A nanobody against a DUF503 protein, mutation by mutation

The starting design is a 116-residue nanobody that sits against a helix and a neighboring strand of its target, a DUF503 domain-containing protein from Bacillota. Every structure and every effect on binding described here comes from computation, not from experiment.

Target sequence: MIVGTAKIYLYANWVHSLKEKRMVIKSIIGKAKHRFNISIAEIENQDYHQSIVIGIACVSNSTRMANTVIQNVIEFIEENTEAVVEKVETEIL

Starting design: EVQLVESGGGLVQAGGSLRLSCAASGSISGLLSMGWYRQAPGKQRVVVASISNSGSTNYSNSVKGRFTISRDNAKNTVYLQMNSLKPEDTAVYYCWLLLTNVPRYWGQGTQVTVSS

Predicted structure:
């Protein structure tokens, strides 16, 4: 069993409240869950308005497929939000 | 370490075209994507286009059908062909490179100005 994971670090400089942040996060997660069979959630920096850290995980039978899904999710998120992806950390378990 | 050098910006009349180039040098490992962001005066940096390591392309809705992203892997160079330019496309265009496990690399930016 292969588990692909990623931490996606985003910056949303127009966000000035936790309420606005939650709207951005809900939009990203909702769209990604609709498009991909993955686990996805905000995992860090819950108290910061402009810094968003989203974690994703997928189950696969190959490292190649797990990396492909992760890459597709990252590309999808970049296209479907105005928040800037600043860094991505990946790990295959 | 990676360095990005943009070129091809300038002043052009509405309806015109420009081709931006971004050459990446240095040690490139774990490539996820390359692409372009732009920043208009007083605005935040926004997505323009991206191309993945596998060659898949994505565009923002504001540039679809007018801009084309491409990549020359032998030269580690990404291109942005910008056609049917509008005054709203006026911005500093930043090339970027996204690798695993390091912060995204940004170029210095190249100015594109579209006059009416």
């Amino acid at each position: 069993m292969i588990v692909g994971t990623a931490k996606i670090y985003l910056y949303a400089n127009w966000v000035h409240s936790l309420k606005e942040k939650r709207m951005v996060i809900k939009s990203i997660i909702g769209k990604a869950k609709h498009r991909f069979n993955i686990s996805i959630a905000e995992i860090e920096n819950q108290d910061y308005h402009q810094s968003i850290v989203i974690g994703i995980a997928c189950v696969s039978n190959s490292t190649r497929m797990a990396n492909t899904v992760i890459q597709n999710v990252i590309e999808f998120i970049e296209e479907n939000t105005e928040a800037v992806v600043e860094k991505v950390e990946t790990e295959i378990l | 370490e990676v360095q990005l050098v943009e070129s091809g910006g300038g002043l052009v009349q509405a309806g015109g075209s420009l081709r931006l180039s971004c050459a990446a040098s240095g040690s490139i490992s774990g490539l996820l994507s390359m692409g372009w962001y732009r920043q208009a005066p007083g605005k935040q940096r926004v997505v323009v286009a991206s191309i993945s390591n596998s060659g898949s392309t994505n565009y923002s809705n504001s540039v679809k059908g007018r801009f084309t992203i491409s990549r020359d892997n032998a030269k580690n160079t990404v291109y942005l062909q910008m056609n049917s330019l509008k005054p709203e496309d006026t911005a500093v265009y930043y090339c970027w490179l996204l690798l695993t496990n390091v912060p995204r690399y940004w170029g210095q930016g190249t100015q594109v100005t579209v006059s009416s």

Residues are numbered sequentially along each chain, not by an antibody scheme. The binder's CDR3 runs along the target strand, where N101 and R104 form backbone-to-backbone hydrogen bonds with target V88 and E86, respectively. N101 also bonds to the backbone of target T90, while R104 bonds to the backbone of target V85 and forms a salt bridge with E78 on the helix. Binder T100 rests on target T90, L32 on target I74 and V88, and framework Y37 on target V84. In CDR2, S52 hydrogen-bonds to target E75.

Each variant is made from, and compared with, the incumbent, the best design so far.

Is L31F predicted to bind better than, worse than or the same as the starting design? Prediction: About the same. This CDR1 leucine has no steady contact, and phenylalanine only grazes target Q71, so the ring seems to find little to pack against. The mutation is not kept.

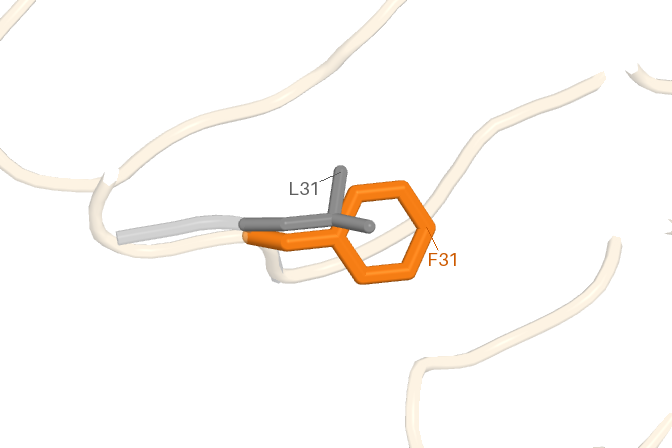
L31F has no target residue near enough to draw; close-ups show old side chains in gray, new ones in orange and target residues in blue. These views use one predicted model apiece and draw its polar contacts as dashes; some don't hold up in repeat predictions, and the text doesn't count them.

Is the effect of N53D + L98Y on predicted affinity positive, negative or null? Prediction: Negative. N53 brushes target Q71 and L98 brushes target V85 and V88, but the variant has no reliable pose. An added acid near an acidic helix, or a bulky ring against the strand, could be responsible.

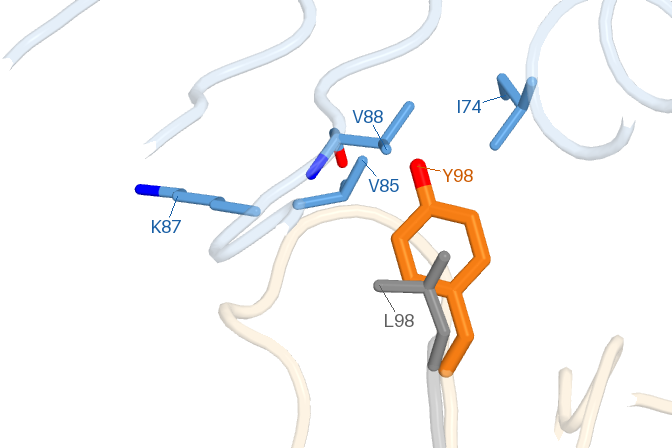
L98Y, overlaid on the earlier design's pose, with target I74, V85, K87 and V88.

Does L32I + S54R + L98W push modelled affinity up or down? Prediction: Down. L32 and L98 both reach target V88, while S54 lightly touches target Q71. The variant cannot be placed with confidence. Tryptophan may crowd the strand, but no single mutation can be blamed.

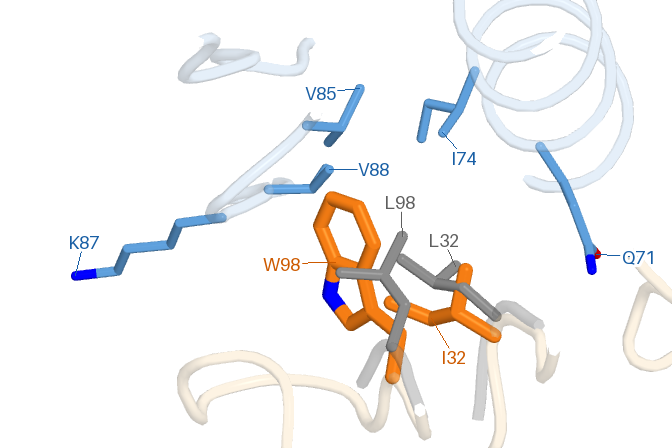
L98W and L32I, overlaid on the earlier design's pose, with target Q71, I74, V85, K87 and V88.

Is S54T expected to bind better, worse or the same? Prediction: About the same. Serine's faint contact with target Q71 goes, and threonine makes no steady replacement. Little seems to depend on that contact, and the starting design stays.

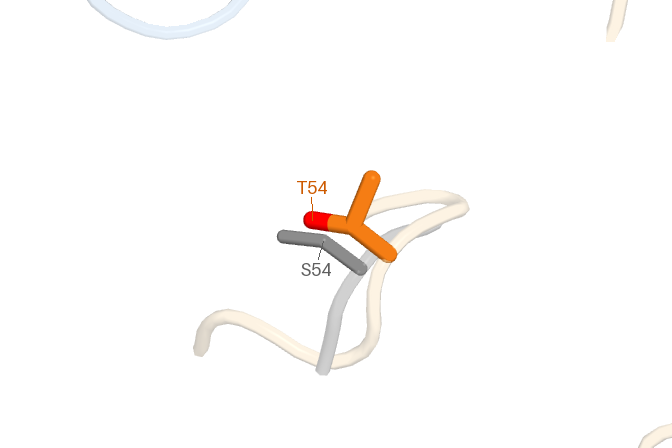
S54T, with no target residue near enough to draw.

Is the computed effect of L32F + P103R positive, negative or null? Prediction: Negative. L32 sits against target I74 and V88, and P103 skims target E86 and K87. No dependable pose emerges afterward. Phenylalanine may be too large, or losing proline may loosen CDR3.

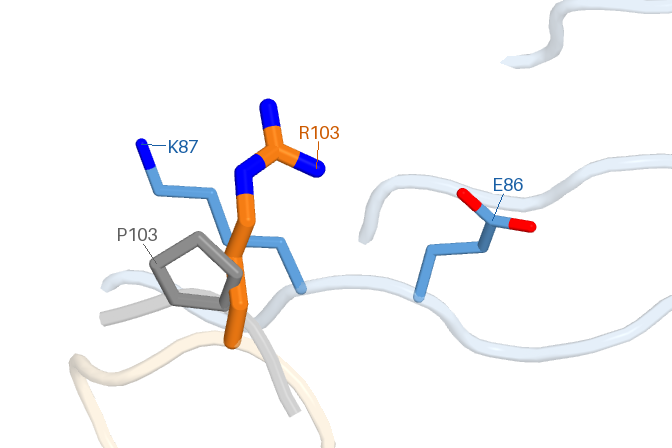
P103R with target E86 and K87.

Which way does L32I + R104A move predicted affinity? Prediction: Up. I32 still packs against target V88, and its backbone now hydrogen-bonds to target Q71. A104 gives up arginine's salt bridge to target E78 and its bond to target V85, but keeps the backbone pairing with target E86 and packs against that residue. Binder L98 and P103 also settle onto target K87.

A closer fit along the strand may outweigh the lost salt bridge, though neither mutation can take the credit alone. This variant becomes the incumbent.

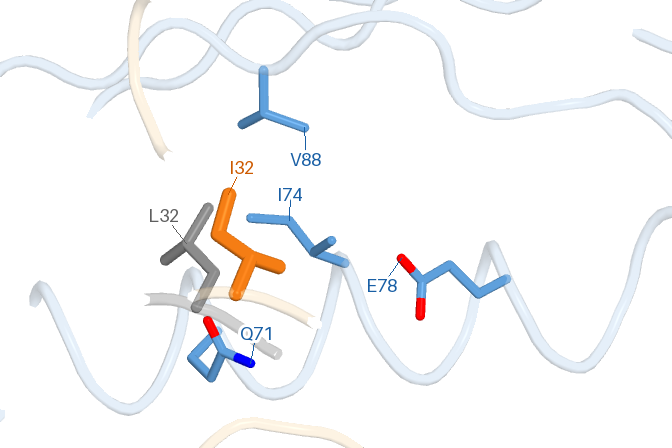
L32I with target Q71, I74, E78 and V88.

Is I32H + N53Q better than, worse than or the same as this new incumbent? Prediction: Far worse. I32 engages target V88 and Q71, and N53 just reaches the same glutamine, whereas the variant finds no convincing pose. Polar histidine may suit the hydrophobic patch poorly, though N53Q could contribute.

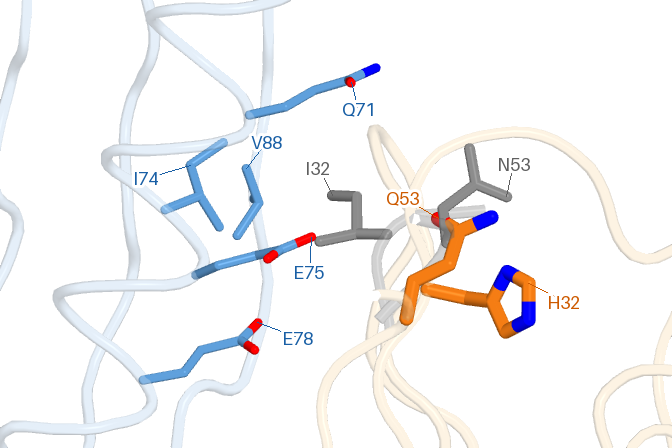
I32H and N53Q with target Q71, I74, E75, E78 and V88.

Does A104G have a positive, negative or null effect on modelled affinity? Prediction: Negative. Alanine both pairs with and packs against target E86, and with glycine the pose becomes uncertain. Glycine can still make backbone hydrogen bonds, so the likely cost is the missing methyl group and a more flexible chain.

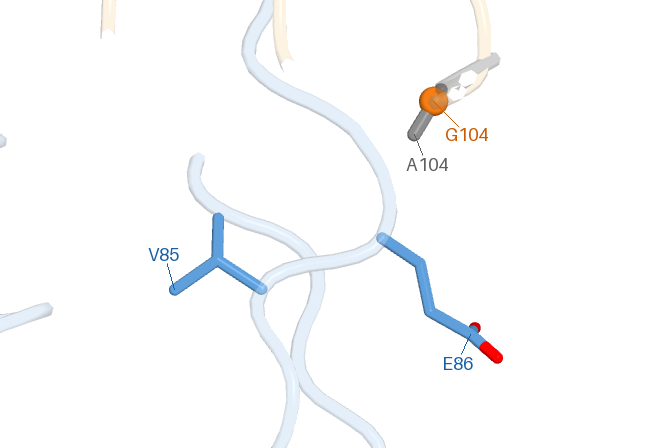
A104G with target V85 and E86.

Does L31F, now alongside L32I + R104A, push predicted affinity up or down? Prediction: Neither direction, it seems. Again a leucine without steady contacts becomes a phenylalanine that only brushes target Q71. The incumbent stays.

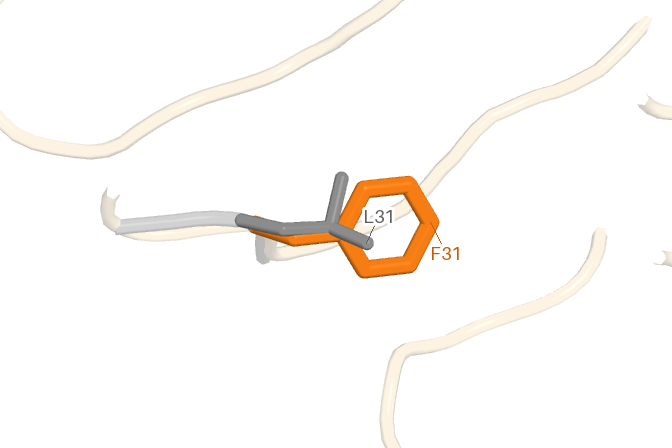
L31F, with no target residue close enough to show.

Is N101R expected to bind better, worse or the same? Prediction: Far worse. Asparagine hydrogen-bonds to the backbone of target V88 and T90, and the arginine variant has no trustworthy pose. A short, neutral amide probably fits against the strand in a way that a long, charged side chain cannot.

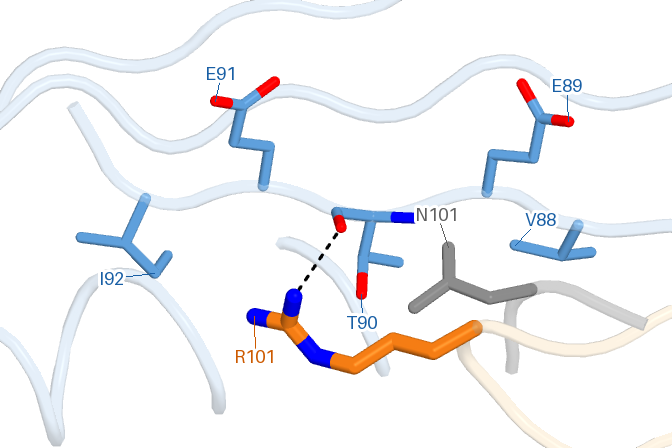
N101R with target V88, E89, T90, E91 and I92.

Is the computed effect of S33T + S54R + A104P positive, negative or null? Prediction: Strongly negative. In the incumbent, S33 hydrogen-bonds to target E78, S54 to target E75 and A104 to target E86. The variant cannot be placed reliably. Proline in a paired strand is a chemical suspect, but all three bonding residues change together.

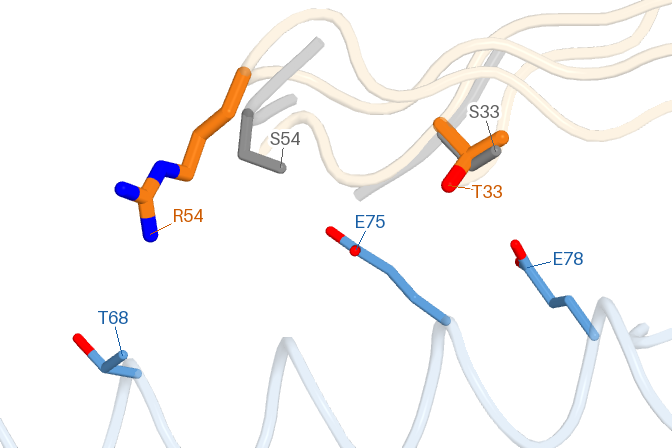
S54R and S33T, overlaid on the earlier design's pose, with target T68, E75 and E78.

Does S54E send modelled affinity up or down? Prediction: Down. Serine hydrogen-bonds to target E75, whereas glutamate makes no lasting contact. Swapping a hydroxyl donor for a negative charge removes that bond and probably adds repulsion.

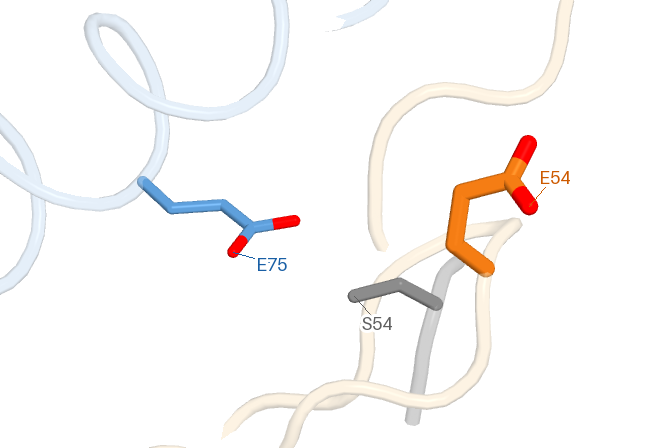
S54E with target E75.

Is A104P alone better than, worse than or the same as the incumbent? Prediction: Far worse. Alanine's backbone pairing with target E86 gives way to an uncertain pose. Proline lacks an amide hydrogen and restricts backbone shape, so it likely disrupts the pairing. It could by itself account for the drop with S33T + S54R + A104P.

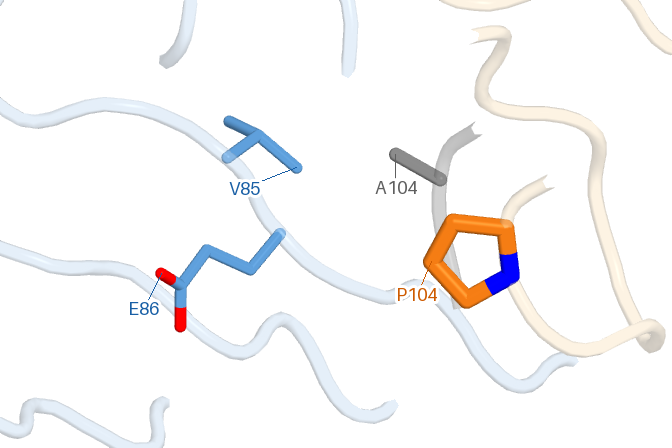
A104P with target V85 and E86.

Is L99F + T100P + V102S positive, negative or null for predicted affinity? Prediction: Strongly negative. The original residues make only glancing contacts with target K87, V88 and T90, yet the variant has no dependable pose. Those contacts do not explain so large a loss, which may instead reflect a distorted loop around binder N101.

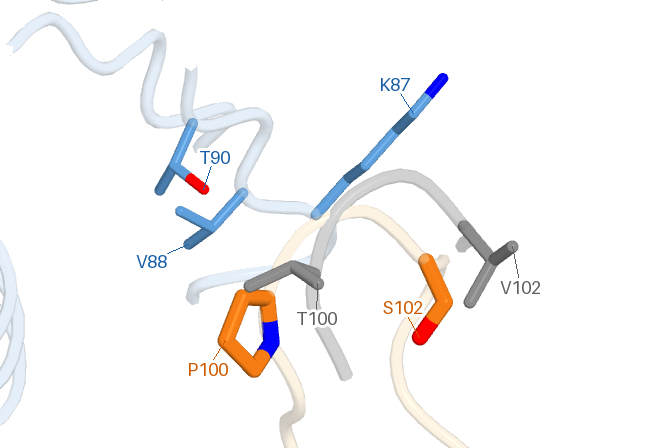
V102S and T100P with target K87, V88 and T90.

Does S50L push computed affinity up or down? Prediction: Up, by a lot. This CDR2 serine hardly reaches target E78, while leucine packs against it. Glutamate has a hydrocarbon stem below its charged tip, and leucine plausibly fills a gap beside that stem. S50L joins L32I + R104A in the incumbent.

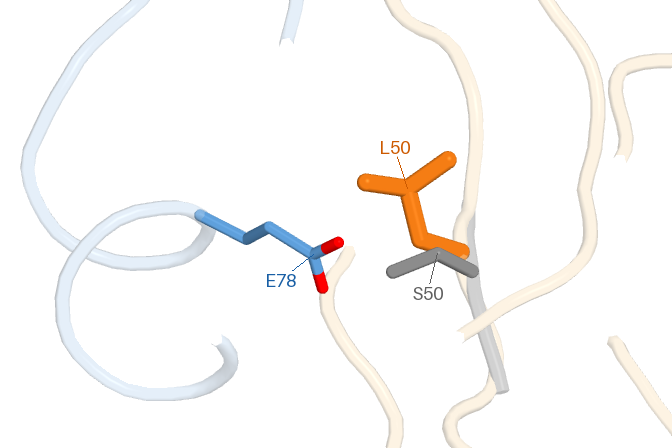
S50L with target E78.

Is L31F + N58K + W96F expected to bind better, worse or the same? Prediction: Better. K58 keeps asparagine's hydrogen bond to the backbone of target E78 and its packing against target E79, and adds a bond to the backbone of target T81. Lysine's reach and charge should suit this acidic helix end. F96 rests on target V84 where tryptophan rested on V85, and binder position 31 still only grazes target Q71.

Elsewhere, framework Q44 and R45 gain hydrogen bonds to target N13, while I32 loses its bond to target Q71 and L98 its packing against target K87. The individual contributions are unresolved, and all three mutations enter the incumbent.

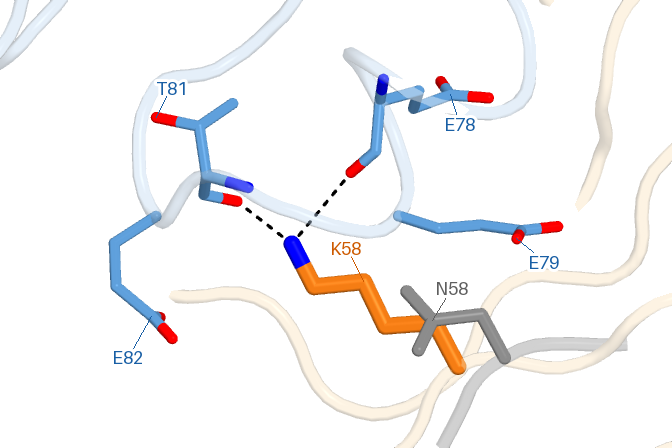
N58K with target E78, E79, T81 and E82.

Is the effect of K58M + F96Q on modelled affinity positive, negative or null? Prediction: Strongly negative. Methionine still lies against target E79 but loses the bonds to target E78 and T81. Glutamine trades packing against target V84 for a bond to the backbone of target V85, and the framework bonds to target N13 disappear. The lysine's amine, the aromatic ring or both appear to matter.

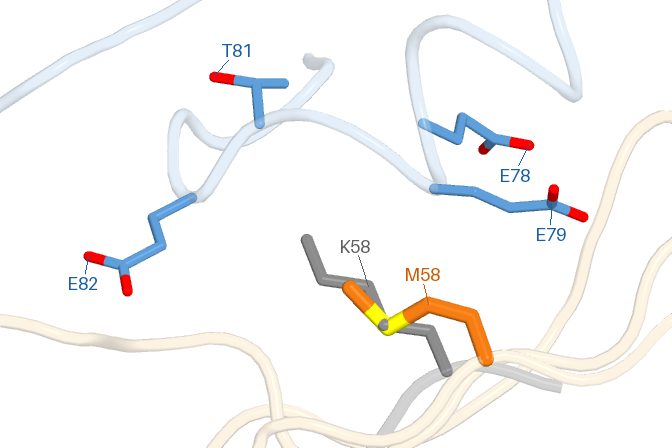
K58M with target E78, E79, T81 and E82.

Which way does L50S + N53G move predicted affinity? Prediction: Sharply down. S50 hydrogen-bonds to target E78 instead of packing against it, G53 keeps only a faint touch on target E75, and F96 comes off target V84. New hydrogen bonds from F31 to target Q71 and from S52 to target E79 do not compensate, nor does a salt bridge from K58 to target E78. Given the earlier S50L result, losing leucine is the likely cause.

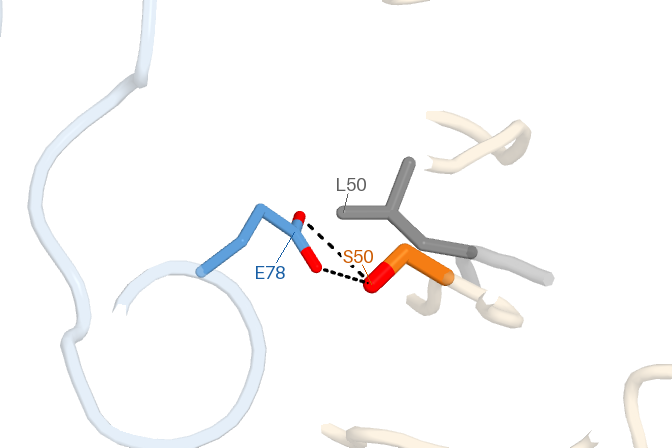
L50S with target E78.

Is S33T + L50S better than, worse than or the same as the incumbent? Prediction: Far worse. T33 keeps serine's hydrogen bond to target E78 and adds packing there, while S50 again swaps packing for a hydrogen bond. The F31 bond to target Q71 and the K58 salt bridge appear here too, and L98 gains packing against target V88. The shared L50S suggests that these extra contacts cannot replace the leucine's fit.

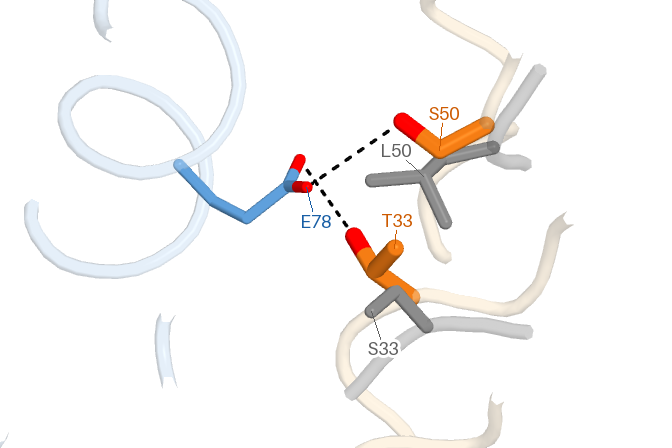
S33T and L50S with target E78.

The best design overall carries L31F + L32I + S50L + N58K + W96F + R104A. It is predicted to bind far better than the start, and its interface is modelled with confidence.

Final design: EVQLVESGGGLVQAGGSLRLSCAASGSISGFISMGWYRQAPGKQRVVVALISNSGSTKYSNSVKGRFTISRDNAKNTVYLQMNSLKPEDTAVYYCFLLLTNVPAYWGQGTQVTVSS

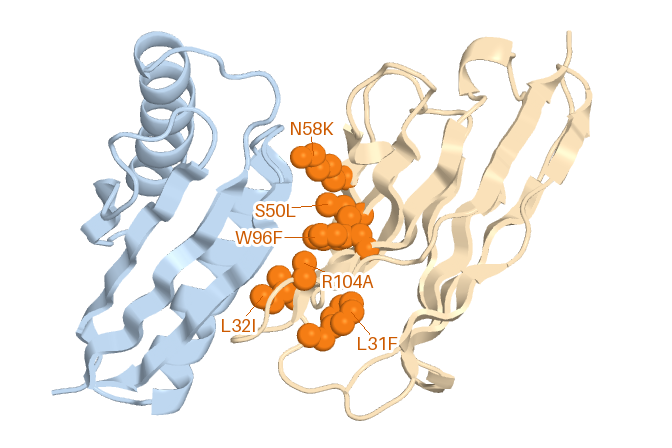
The final complex, with the target in pale blue, the binder in pale orange and side chains that differ from the start as orange spheres.

Along the target strand, the predictions favor a CDR3 that pairs backbone to backbone, with binder N101 against target V88 and A104 against target E86. Hydrophobic side chains surround that pairing: binder I32 covers target I74 and V88, L98 covers target V85, and the aromatic Y37, F96 and W106 gather on target V84. Framework Q44 and R45 extend the interface to target N13.

Along the acidic helix, they favor small hydrogen-bond donors, with binder S33, S54 and S56 meeting target E78, E75 and E79, respectively, and a lysine at binder position 58 reaching the backbone at the helix end. The clearest single gain is leucine at binder position 50, packed against target E78.

In the binder, the predictions argue against proline or glycine at 104, arginine at 101, glutamate at 54 and a return to serine at 50. Aromatic replacements at 32 and 98 also fare poorly, though they are seen only alongside other mutations. Overall, the predictions favor close packing and intact strand pairing over extra polar contacts gained at their expense.